# Nanobody design against a clostridial carrier domain-containing protein

The target was a carrier domain-containing protein from an unclassified Clostridium.

Target sequence: MEKDAKGKVMETTQDKVVKMIMEAMDSEISENEIREDTNLFEDLEIDSVTILDIVSRVEEEWEISLTDYPELLDEMETVSTFVAFLEKISGGE

Starting nanobody, numbered sequentially along the chain: EVQLVESGGGVVQPGGSLRLSCAASGSISDMFISAWYRQAPGKQRELVALIANDGSTKSADSVKGRFTISRVNAKDTVYLQMNSLRPEDTALYYCYMKVKEDDPPPRYWGQGTLVTVSS

Folding the sequences together gives this model.
């Protein structure tokens, strides 16, 4: 659980990504089915339309364009790699 | 085993057009996500465009309005229509496909086709 400089609990990047995956799947899966090693292309029966929906949701939330990053599809392979990627490009701490 | 073969590259003047094709050499049961990448000498590889099974696409900002990725009727063939070409589009263009076969790795790369835009 991460906190800002004032000790306030804030939603982590992983929390946001898991929520967006659940929303793109119409909440047909639960949080405990999505782990940091979950493979977005092979696990959870995520189809390619859902992959693009996840990308669009992340783009709206972070106000970024993910297609500007050539590593996008490599970094989306697992939840942990995708979270690390988003933190890197957003300049997060 | 599936192998991807790109074609359609060549030398063209600025403002010109080219159409790249990417075909699988073997049988693919279901193409999941396809993309075009490019790499110019001395530069990092760039994502150009990607396409999902329903025909939805996303393109890099550098090529929006000029390049269009497409596929034909769920075939194993993906295209990149490149219009208004510029010298900075000069690169080796690579095809990428991620398929749903559970036995091989989930992704395939082509060998590349060279596009040279020169005046």
């Amino acid at each position: 659980m991460e906190k800002d400089a004032k000790g306030k609990v804030m939603e982590t990047t992983q929390d946001k990504v898991v929520k967006m995956i659940m929303e793109a799947m119409d909440s047909e899966i639960s949080e405990n089915e999505i782990r940091e090693d979950t493979n977005l292309f092979e696990d959870l029966e995520i189809d390619s339309v859902t992959i693009l929906d996840i990308v669009s949701r992340v783009e709206e939330e972070w106000e970024i364009s993910l297609t500007d990053y050539p590593e996008l599809l490599d970094e989306m392979e697992t939840v942990s790699t995708f979270v690390a990627f988003l933190e890197k490009i957003s300049g997060g701490e | 085993e599936v192998q991807l073969v790109e074609s359609g590259g060549g030398v063209v003047q600025p403002g010109g057009s080219l159409r790249l094709s990417c075909a699988a050499s073997g049988s693919i049961s279901d193409m999941f996500i396809s993309a075009w990448y490019r790499q110019a000498p001395g530069k990092q590889r760039e994502l150009v465009a990607l396409i999902a099974n329903d025909g939805s696409t996303k393109s890099a900002d550098s090529v929006k309005g000029r390049f269009t990725i497409s596929r034909v009727n769920a075939k194993d063939t993906v295209y990149l229509q490149m219009n208004s070409l510029r010298p900075e589009d000069t690169a080796l263009y690579y095809c990428y496909m991620k398929v749903k076969e559970d036995d091989p790795p989930p992704r395939y790369w082509g060998q590349g086709t060279l596009v040279t835009v020169s005046s």

All structures and binding effects described here were computed, not measured.

## 1. Arg107→Lys

The Arg107→Lys mutant was predicted to bind more strongly than the starting design, and it became the template for further substitutions. Both side chains formed a salt bridge from CDR3 to target Asp74, so that contact did not explain the gain. Elsewhere, binder Leu50 gained packing against target Leu73, while binder Ile33 lost it against target Ile51.

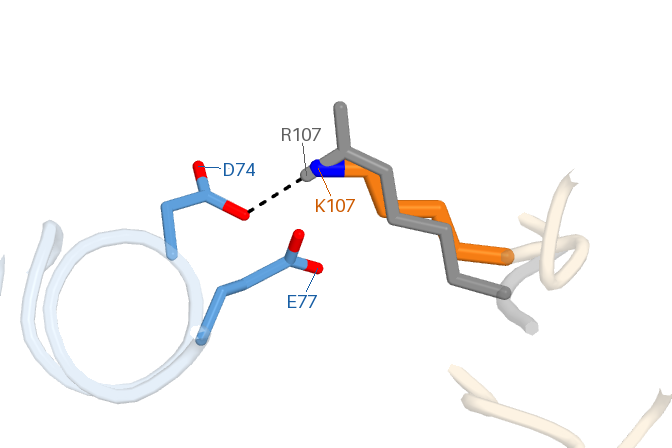
Arg107→Lys near target Asp74 and Glu77, with the old side chain gray, the new one orange and target residues blue. Each close-up shows one of several predicted models, with close polar atoms joined by dashes; the description keeps to bonds found in a majority of the models.

## 2. Asp54→Ile/Lys58→Leu

For Asp54→Ile/Lys58→Leu in CDR2, the computed binding outlook was strongly negative. In the template, Asp54 lay against target Val49, while Lys58 touched target Leu52, Val55 and Thr67, hydrogen-bonded to Ser56 and paired with Glu59. The mutant could not be placed reliably on the target, and the loss could not be assigned to either substitution from this pair alone.

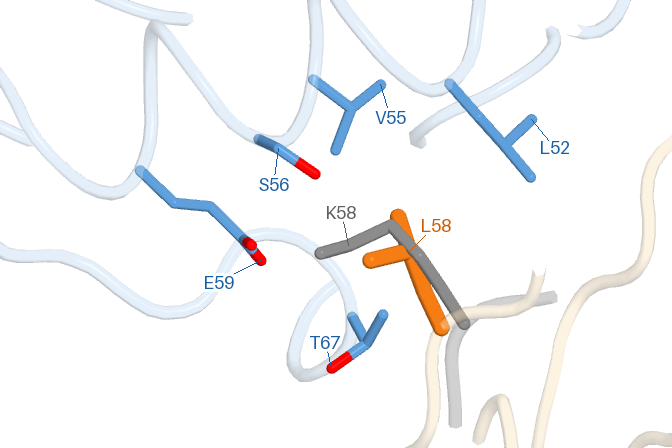
Lys58→Leu with target Leu52, Val55, Ser56, Glu59 and Thr67.

## 3. Phe32→Val

The binder was changed by Phe32→Val in CDR1, and predicted binding weakened. Phe32 had nestled among target Phe41, Ile46, Asp47, Ser48 and Ile51. Valine kept the backbone hydrogen bond to Ser48 but packed only against Phe41, suggesting that it was too small for the site. A new salt bridge from binder Lys107 to target Glu77 did not compensate.

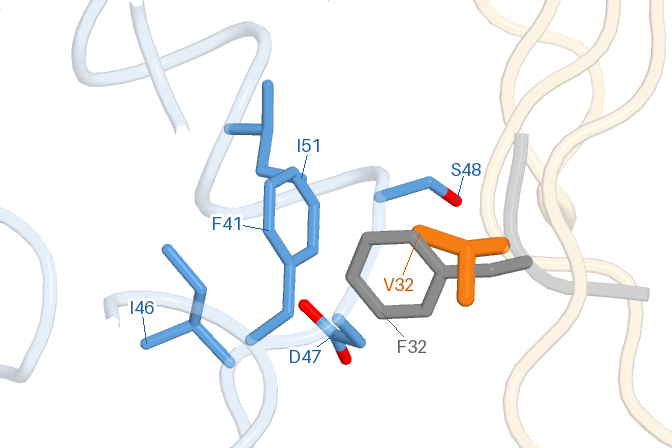
Phe32→Val with target Phe41, Ile46, Asp47, Ser48 and Ile51.

## 4. Pro105→His

The Pro105→His mutant was expected to bind more strongly than the template and replaced it. Proline had made no lasting target contact from this CDR3 position. Histidine rested against target Glu42 and hydrogen-bonded to it through both backbone and side chain. Unlike proline, it offered a backbone NH and a polar ring, which probably suited this acidic loop.

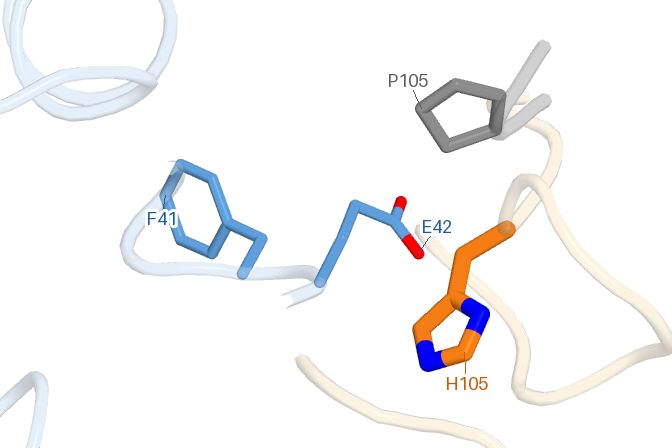
Pro105→His beside target Phe41 and Glu42.

## 5. Asn53→Asp

With Asn53→Asp in CDR2, the modelled binding outlook was neutral, so the template stayed. Aspartate preserved the backbone hydrogen bond to target Ser48 and added one from its side chain. Binder Ile33 lost its packing against the same serine, which may have offset any benefit.

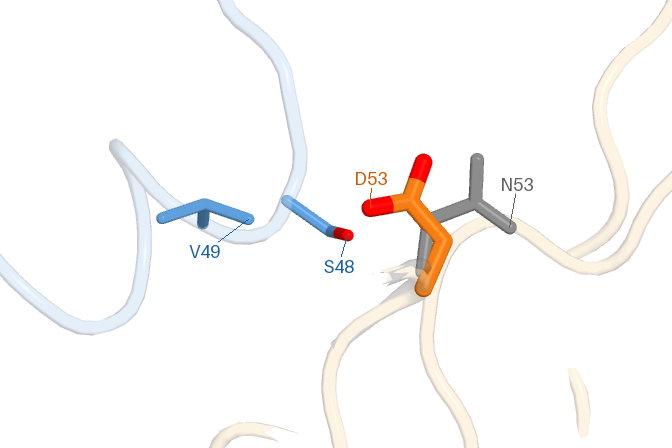
Asn53→Asp beside target Ser48 and Val49.

## 6. Ala52→Ser

The substitution Ala52→Ser had no net effect on predicted binding and was not kept. Both residues fitted against target Ser48, Val49 and Leu52. This CDR2 position apparently had room for a hydroxyl group, but the group gained no hydrogen bond to the target.

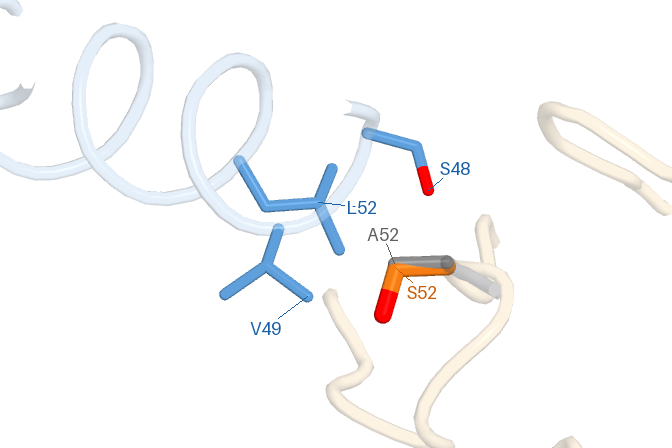
Ala52→Ser with target Ser48, Val49 and Leu52.

## 7. Lys58→Tyr

The Lys58→Tyr mutant was predicted to bind far more weakly than the template. The CDR2 lysine had run along target Val55 and Thr67 and formed a salt bridge with Glu59. No trustworthy bound arrangement emerged for the mutant, so its contacts were unknown. A broad, rigid ring may have fitted poorly where a flexible chain had met the target helix.

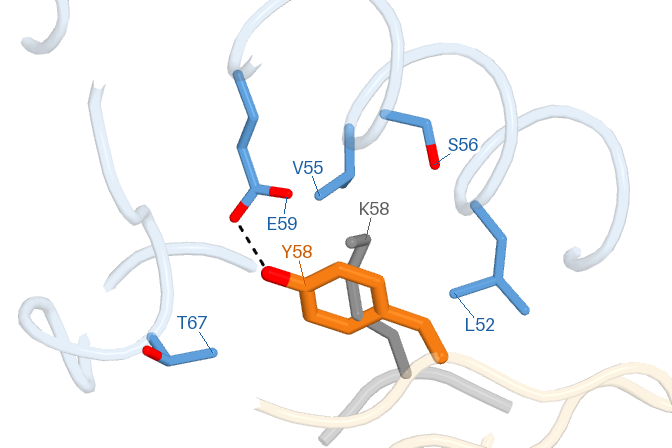
Lys58→Tyr with target Leu52, Val55, Ser56, Glu59 and Thr67.

## 8. Lys98→Ile/Asp103→Arg

For Lys98→Ile/Asp103→Arg in CDR3, the computed binding outlook was positive, and both substitutions entered the template. Ile98 maintained packing against target Phe41 but gave up lysine's salt bridge to Glu42. Binder Asp103 had sat near that same glutamate, pairing like charges, whereas Arg103 lay against it, hydrogen-bonded to its backbone and formed a salt bridge with target Asp43.

Binder Ile33 also gained contact with target Ile51 and Leu73. Replacing repulsion with attraction was a plausible explanation, although neither substitution was tested alone.

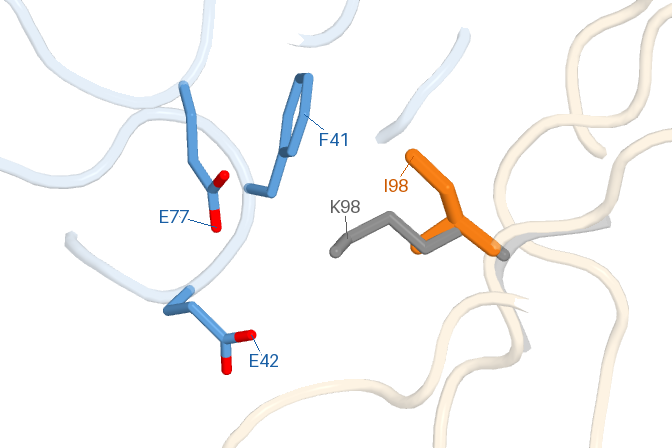
Lys98→Ile with target Phe41, Glu42 and Glu77.

## 9. Asp30→Arg/Thr57→Ser

The binder received Asp30→Arg/Thr57→Ser, with no net change in expected binding, and the template was retained. Position 30 in CDR1 made no persistent target contact with either charge. Position 57 in CDR2 only grazed target Leu52 before and after. Both seemed too peripheral to matter much.

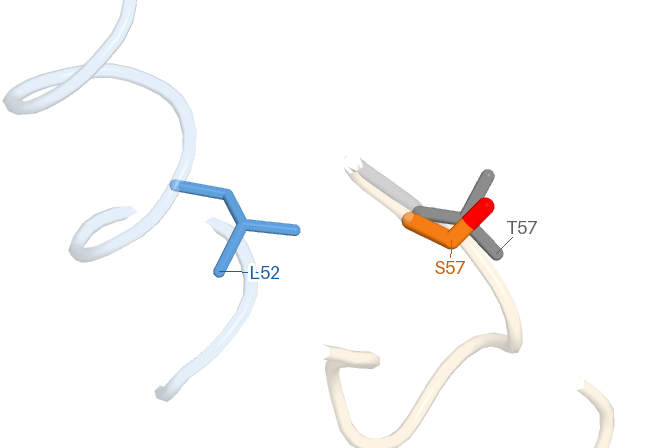
Thr57→Ser near target Leu52.

## 10. Phe32→Pro

The Phe32→Pro mutant was modelled as binding far more weakly than the template. Phenylalanine's packing against target Phe41, Asp47, Ser48 and Ile51 shrank to a glancing contact with Ser48, and the backbone hydrogen bond to that serine disappeared. Proline, with its short ring and missing amide hydrogen, probably failed in both the side-chain and backbone roles of this position.

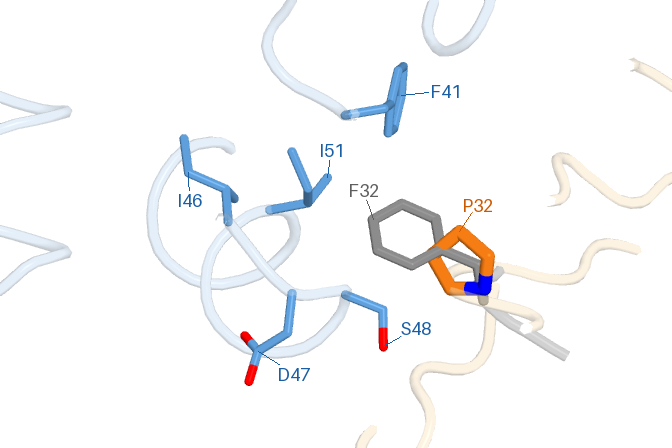
Phe32→Pro with target Phe41, Ile46, Asp47, Ser48 and Ile51.

## 11. Asn53→Thr

The predicted binding outlook for Asn53→Thr was neutral, and it was not adopted. In this template asparagine hydrogen-bonded to target Ser48 through both backbone and side chain, and threonine did likewise. Another small polar residue apparently served equally well, even though binder Asp61 now lay near the like-charged target Asp68.

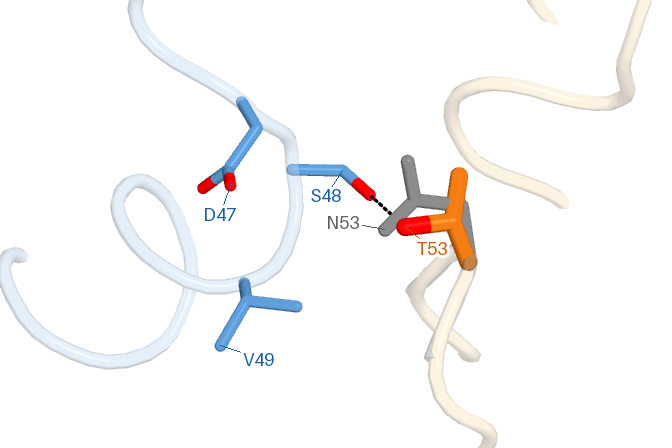
Asn53→Thr with target Asp47, Ser48 and Val49.

## 12. Lys58→Leu

The binder was changed by Lys58→Leu alone, and computed binding stayed about level, leaving the template in place. Leucine preserved packing against target Leu52 and Val55 but lost the hydrogen bond to Ser56 and the salt bridge to Glu59. Lysine's aliphatic stem therefore seemed more important than its charge. This cast suspicion on Asp54→Ile, or on the combination, in mutant 2, although the template had since changed.

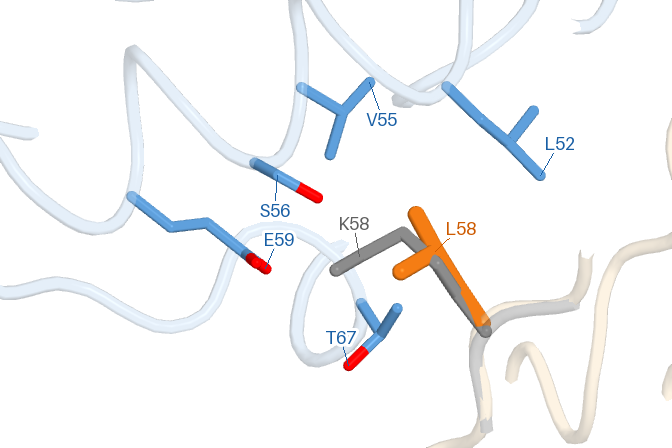
Lys58→Leu with target Leu52, Val55, Ser56, Glu59 and Thr67.

## 13. Ile33→Leu/Asp102→Gly

The Ile33→Leu/Asp102→Gly mutant was expected to bind on par with the template and was not carried forward. In CDR1, Leu33 still met target Ser48 and Leu73 but no longer Ile51. Position 102 in CDR3 had no stable target contact in either form. New packing of binder Gln44 against target Pro70, and of binder Lys58 against target Thr67, may have balanced the loss.

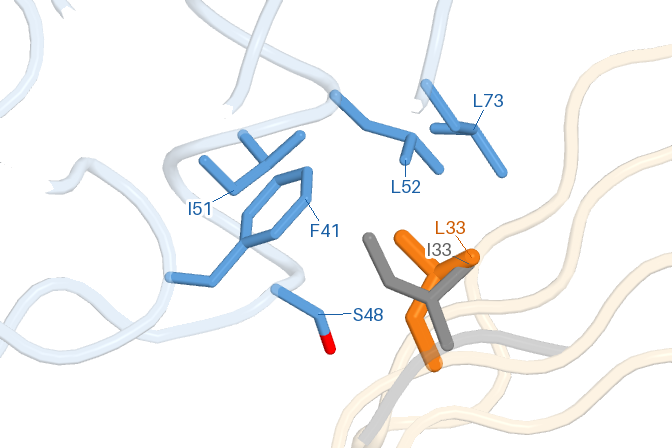
Ile33→Leu with target Phe41, Ser48, Ile51, Leu52 and Leu73.

## 14. Ile33→Leu/Thr57→Ser

For Ile33→Leu/Thr57→Ser, the modelled binding outlook was neutral, and the template stood. Leu33 again kept target Ser48 and Leu73 while losing Ile51, and Ser57, like threonine, merely brushed target Leu52. Binder Tyr37, in the framework, lost its hydrogen bond to the backbone of target Pro70. Taken with mutant 13, this suggested that position 33 tolerated either isomer.

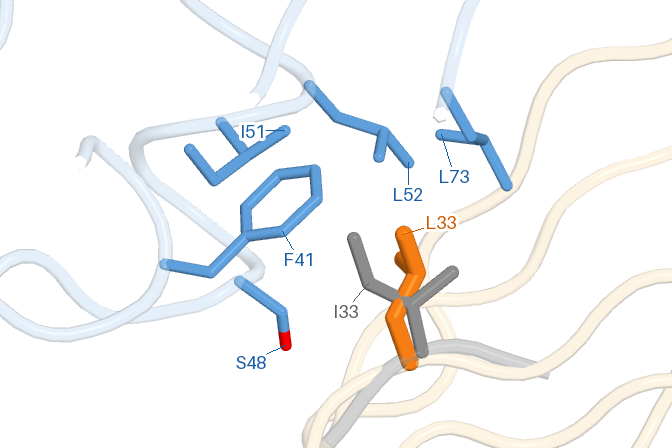
Ile33→Leu among target Phe41, Ser48, Ile51, Leu52 and Leu73.

## 15. Phe32→Asn/Asn53→Thr

The binder received Phe32→Asn/Asn53→Thr, and a large fall in predicted binding followed. Asn32 hydrogen-bonded to target Ser48 but packed only against Asp47, abandoning the hydrophobic Phe41 and Ile51. Binder Thr53 kept its bonds to target Ser48 and had been neutral alone on this template, so position 32 was the likely cause. Extra hydrogen bonding apparently could not replace the buried ring.

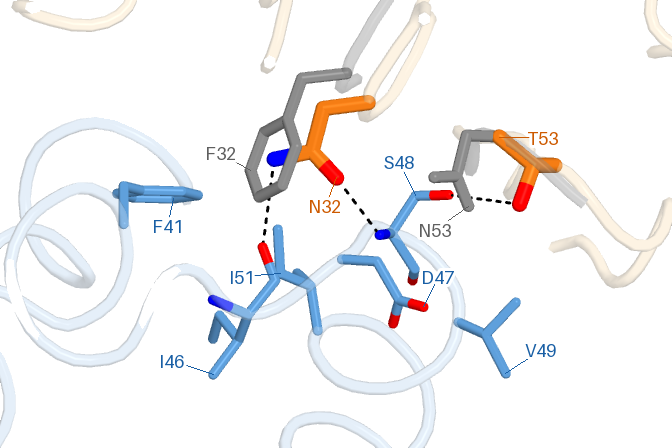
Phe32→Asn/Asn53→Thr with target Phe41, Ile46, Asp47, Ser48, Val49 and Ile51.

## 16. Asp30→Arg

The Asp30→Arg mutant was predicted to bind about as well as the template and was not retained. As in mutant 9, neither side chain engaged the target consistently. Adding positive charge seemed to offer little without a partner in reach, even against such an acidic protein.

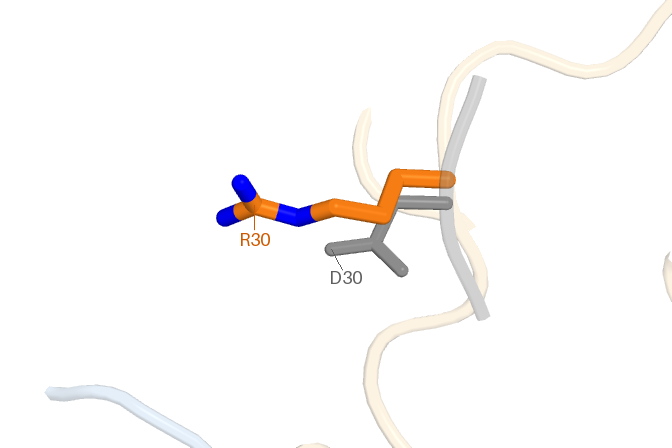
Asp30→Arg, with no target residue near enough to be drawn.

## 17. Pro104→Tyr

With Pro104→Tyr in CDR3, the computed binding outlook was negative. Both residues only skimmed target Glu42, but the neighbors' contacts changed. Binder Arg103 stopped packing against that glutamate, and binder His105 lost backbone-mediated hydrogen bonds with target Phe41 and Glu42, despite gaining packing against Phe41. Proline had probably held the loop in a shape that presented those neighbors well.

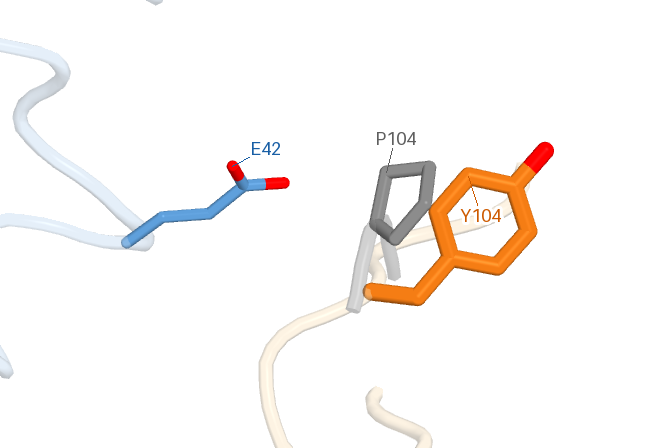
Pro104→Tyr near target Glu42.

## 18. Phe32→Leu/Ile33→Val

CDR1 was changed by Phe32→Leu/Ile33→Val, and modelled binding was severely impaired. Leu32 kept the backbone hydrogen bond to target Ser48 but none of the ring's packing. Val33 retained target Leu73 and gained Phe41, while losing Ser48 and Ile51. Shrinking adjacent side chains probably left this hydrophobic patch underfilled, though their separate effects were unresolved.

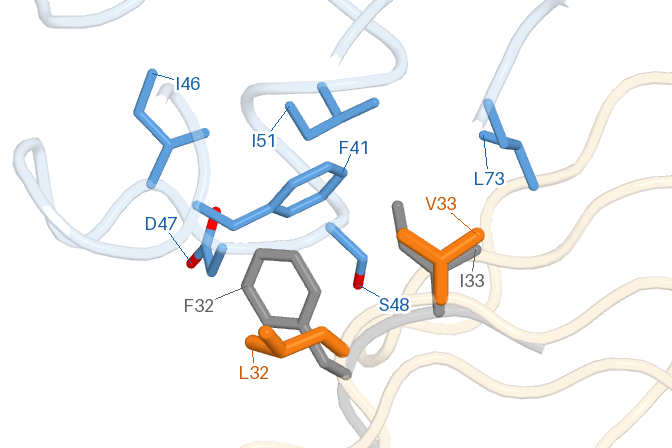
Phe32→Leu/Ile33→Val with target Phe41, Ile46, Asp47, Ser48, Ile51 and Leu73.

## 19. Phe32→Leu/Asp54→Ala

The Phe32→Leu/Asp54→Ala mutant was expected to bind far more weakly than the template. Here Leu32 reached the same target residues as phenylalanine, while Ala54 traded aspartate's packing against target Val49 for faint contact with Ser48 and Val49. Binder Ile33 lost target Ser48 and Ile51, and binder Ala52 lost target Val49. The surrounding interface seemed to loosen, but neither substitution could be singled out.

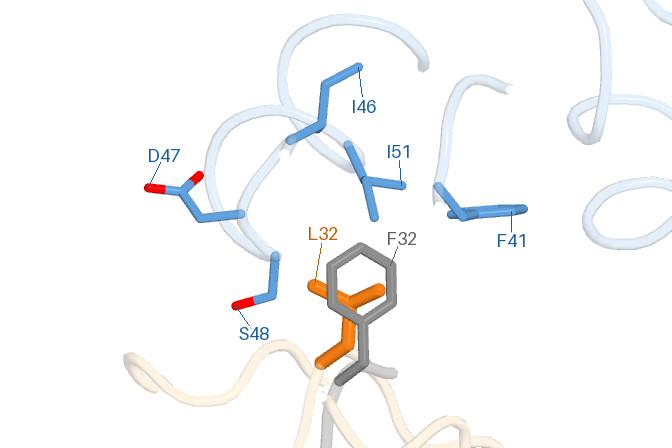
Phe32→Leu with target Phe41, Ile46, Asp47, Ser48 and Ile51.

## The final design and what the target wanted

The best design was mutant 8, which carried Lys98→Ile/Asp103→Arg/Pro105→His/Arg107→Lys, all in CDR3. Its interface was modelled with confidence, and its predicted binding was far better than that of the starting nanobody.

Final sequence: EVQLVESGGGVVQPGGSLRLSCAASGSISDMFISAWYRQAPGKQRELVALIANDGSTKSADSVKGRFTISRVNAKDTVYLQMNSLRPEDTALYYCYMIVKEDRPHPKYWGQGTLVTVSS

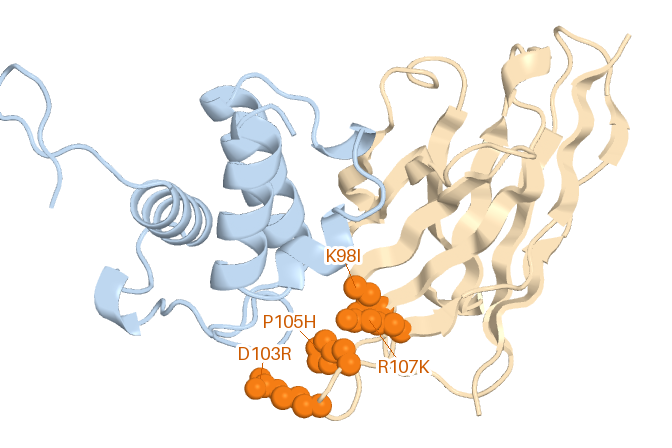
The final complex, with the target pale blue, the binder pale orange and side chains that differ from the start as orange spheres.

The predictions favored phenylalanine at binder position 32, with its ring against target Phe41 and Ile51 and its backbone bonded to Ser48. Every mutant that replaced it fared worse. Beside it, binder position 33 accepted isoleucine or leucine against target Leu73.

In CDR2, they favored a small residue at 52, a small hydrogen-bonding residue at 53, and lysine or leucine at 58 against target Leu52 and Val55. Keeping binder Asp54 looked prudent, although it was never varied alone. Binder Tyr37, Leu47, Leu50 and Tyr96 supplied further packing but went untested.

In CDR3, the preferred design met target Glu42 and Asp43 with binder Arg103 and His105, keeping Pro104 between them. It also placed Ile98 against target Phe41, and Lys107 in a salt bridge, by then with target Glu77. The predictions argued against smaller or polar residues at binder position 32 and against tyrosine at 58 or 104, and they gave no reward for positive charge placed out of the target's reach.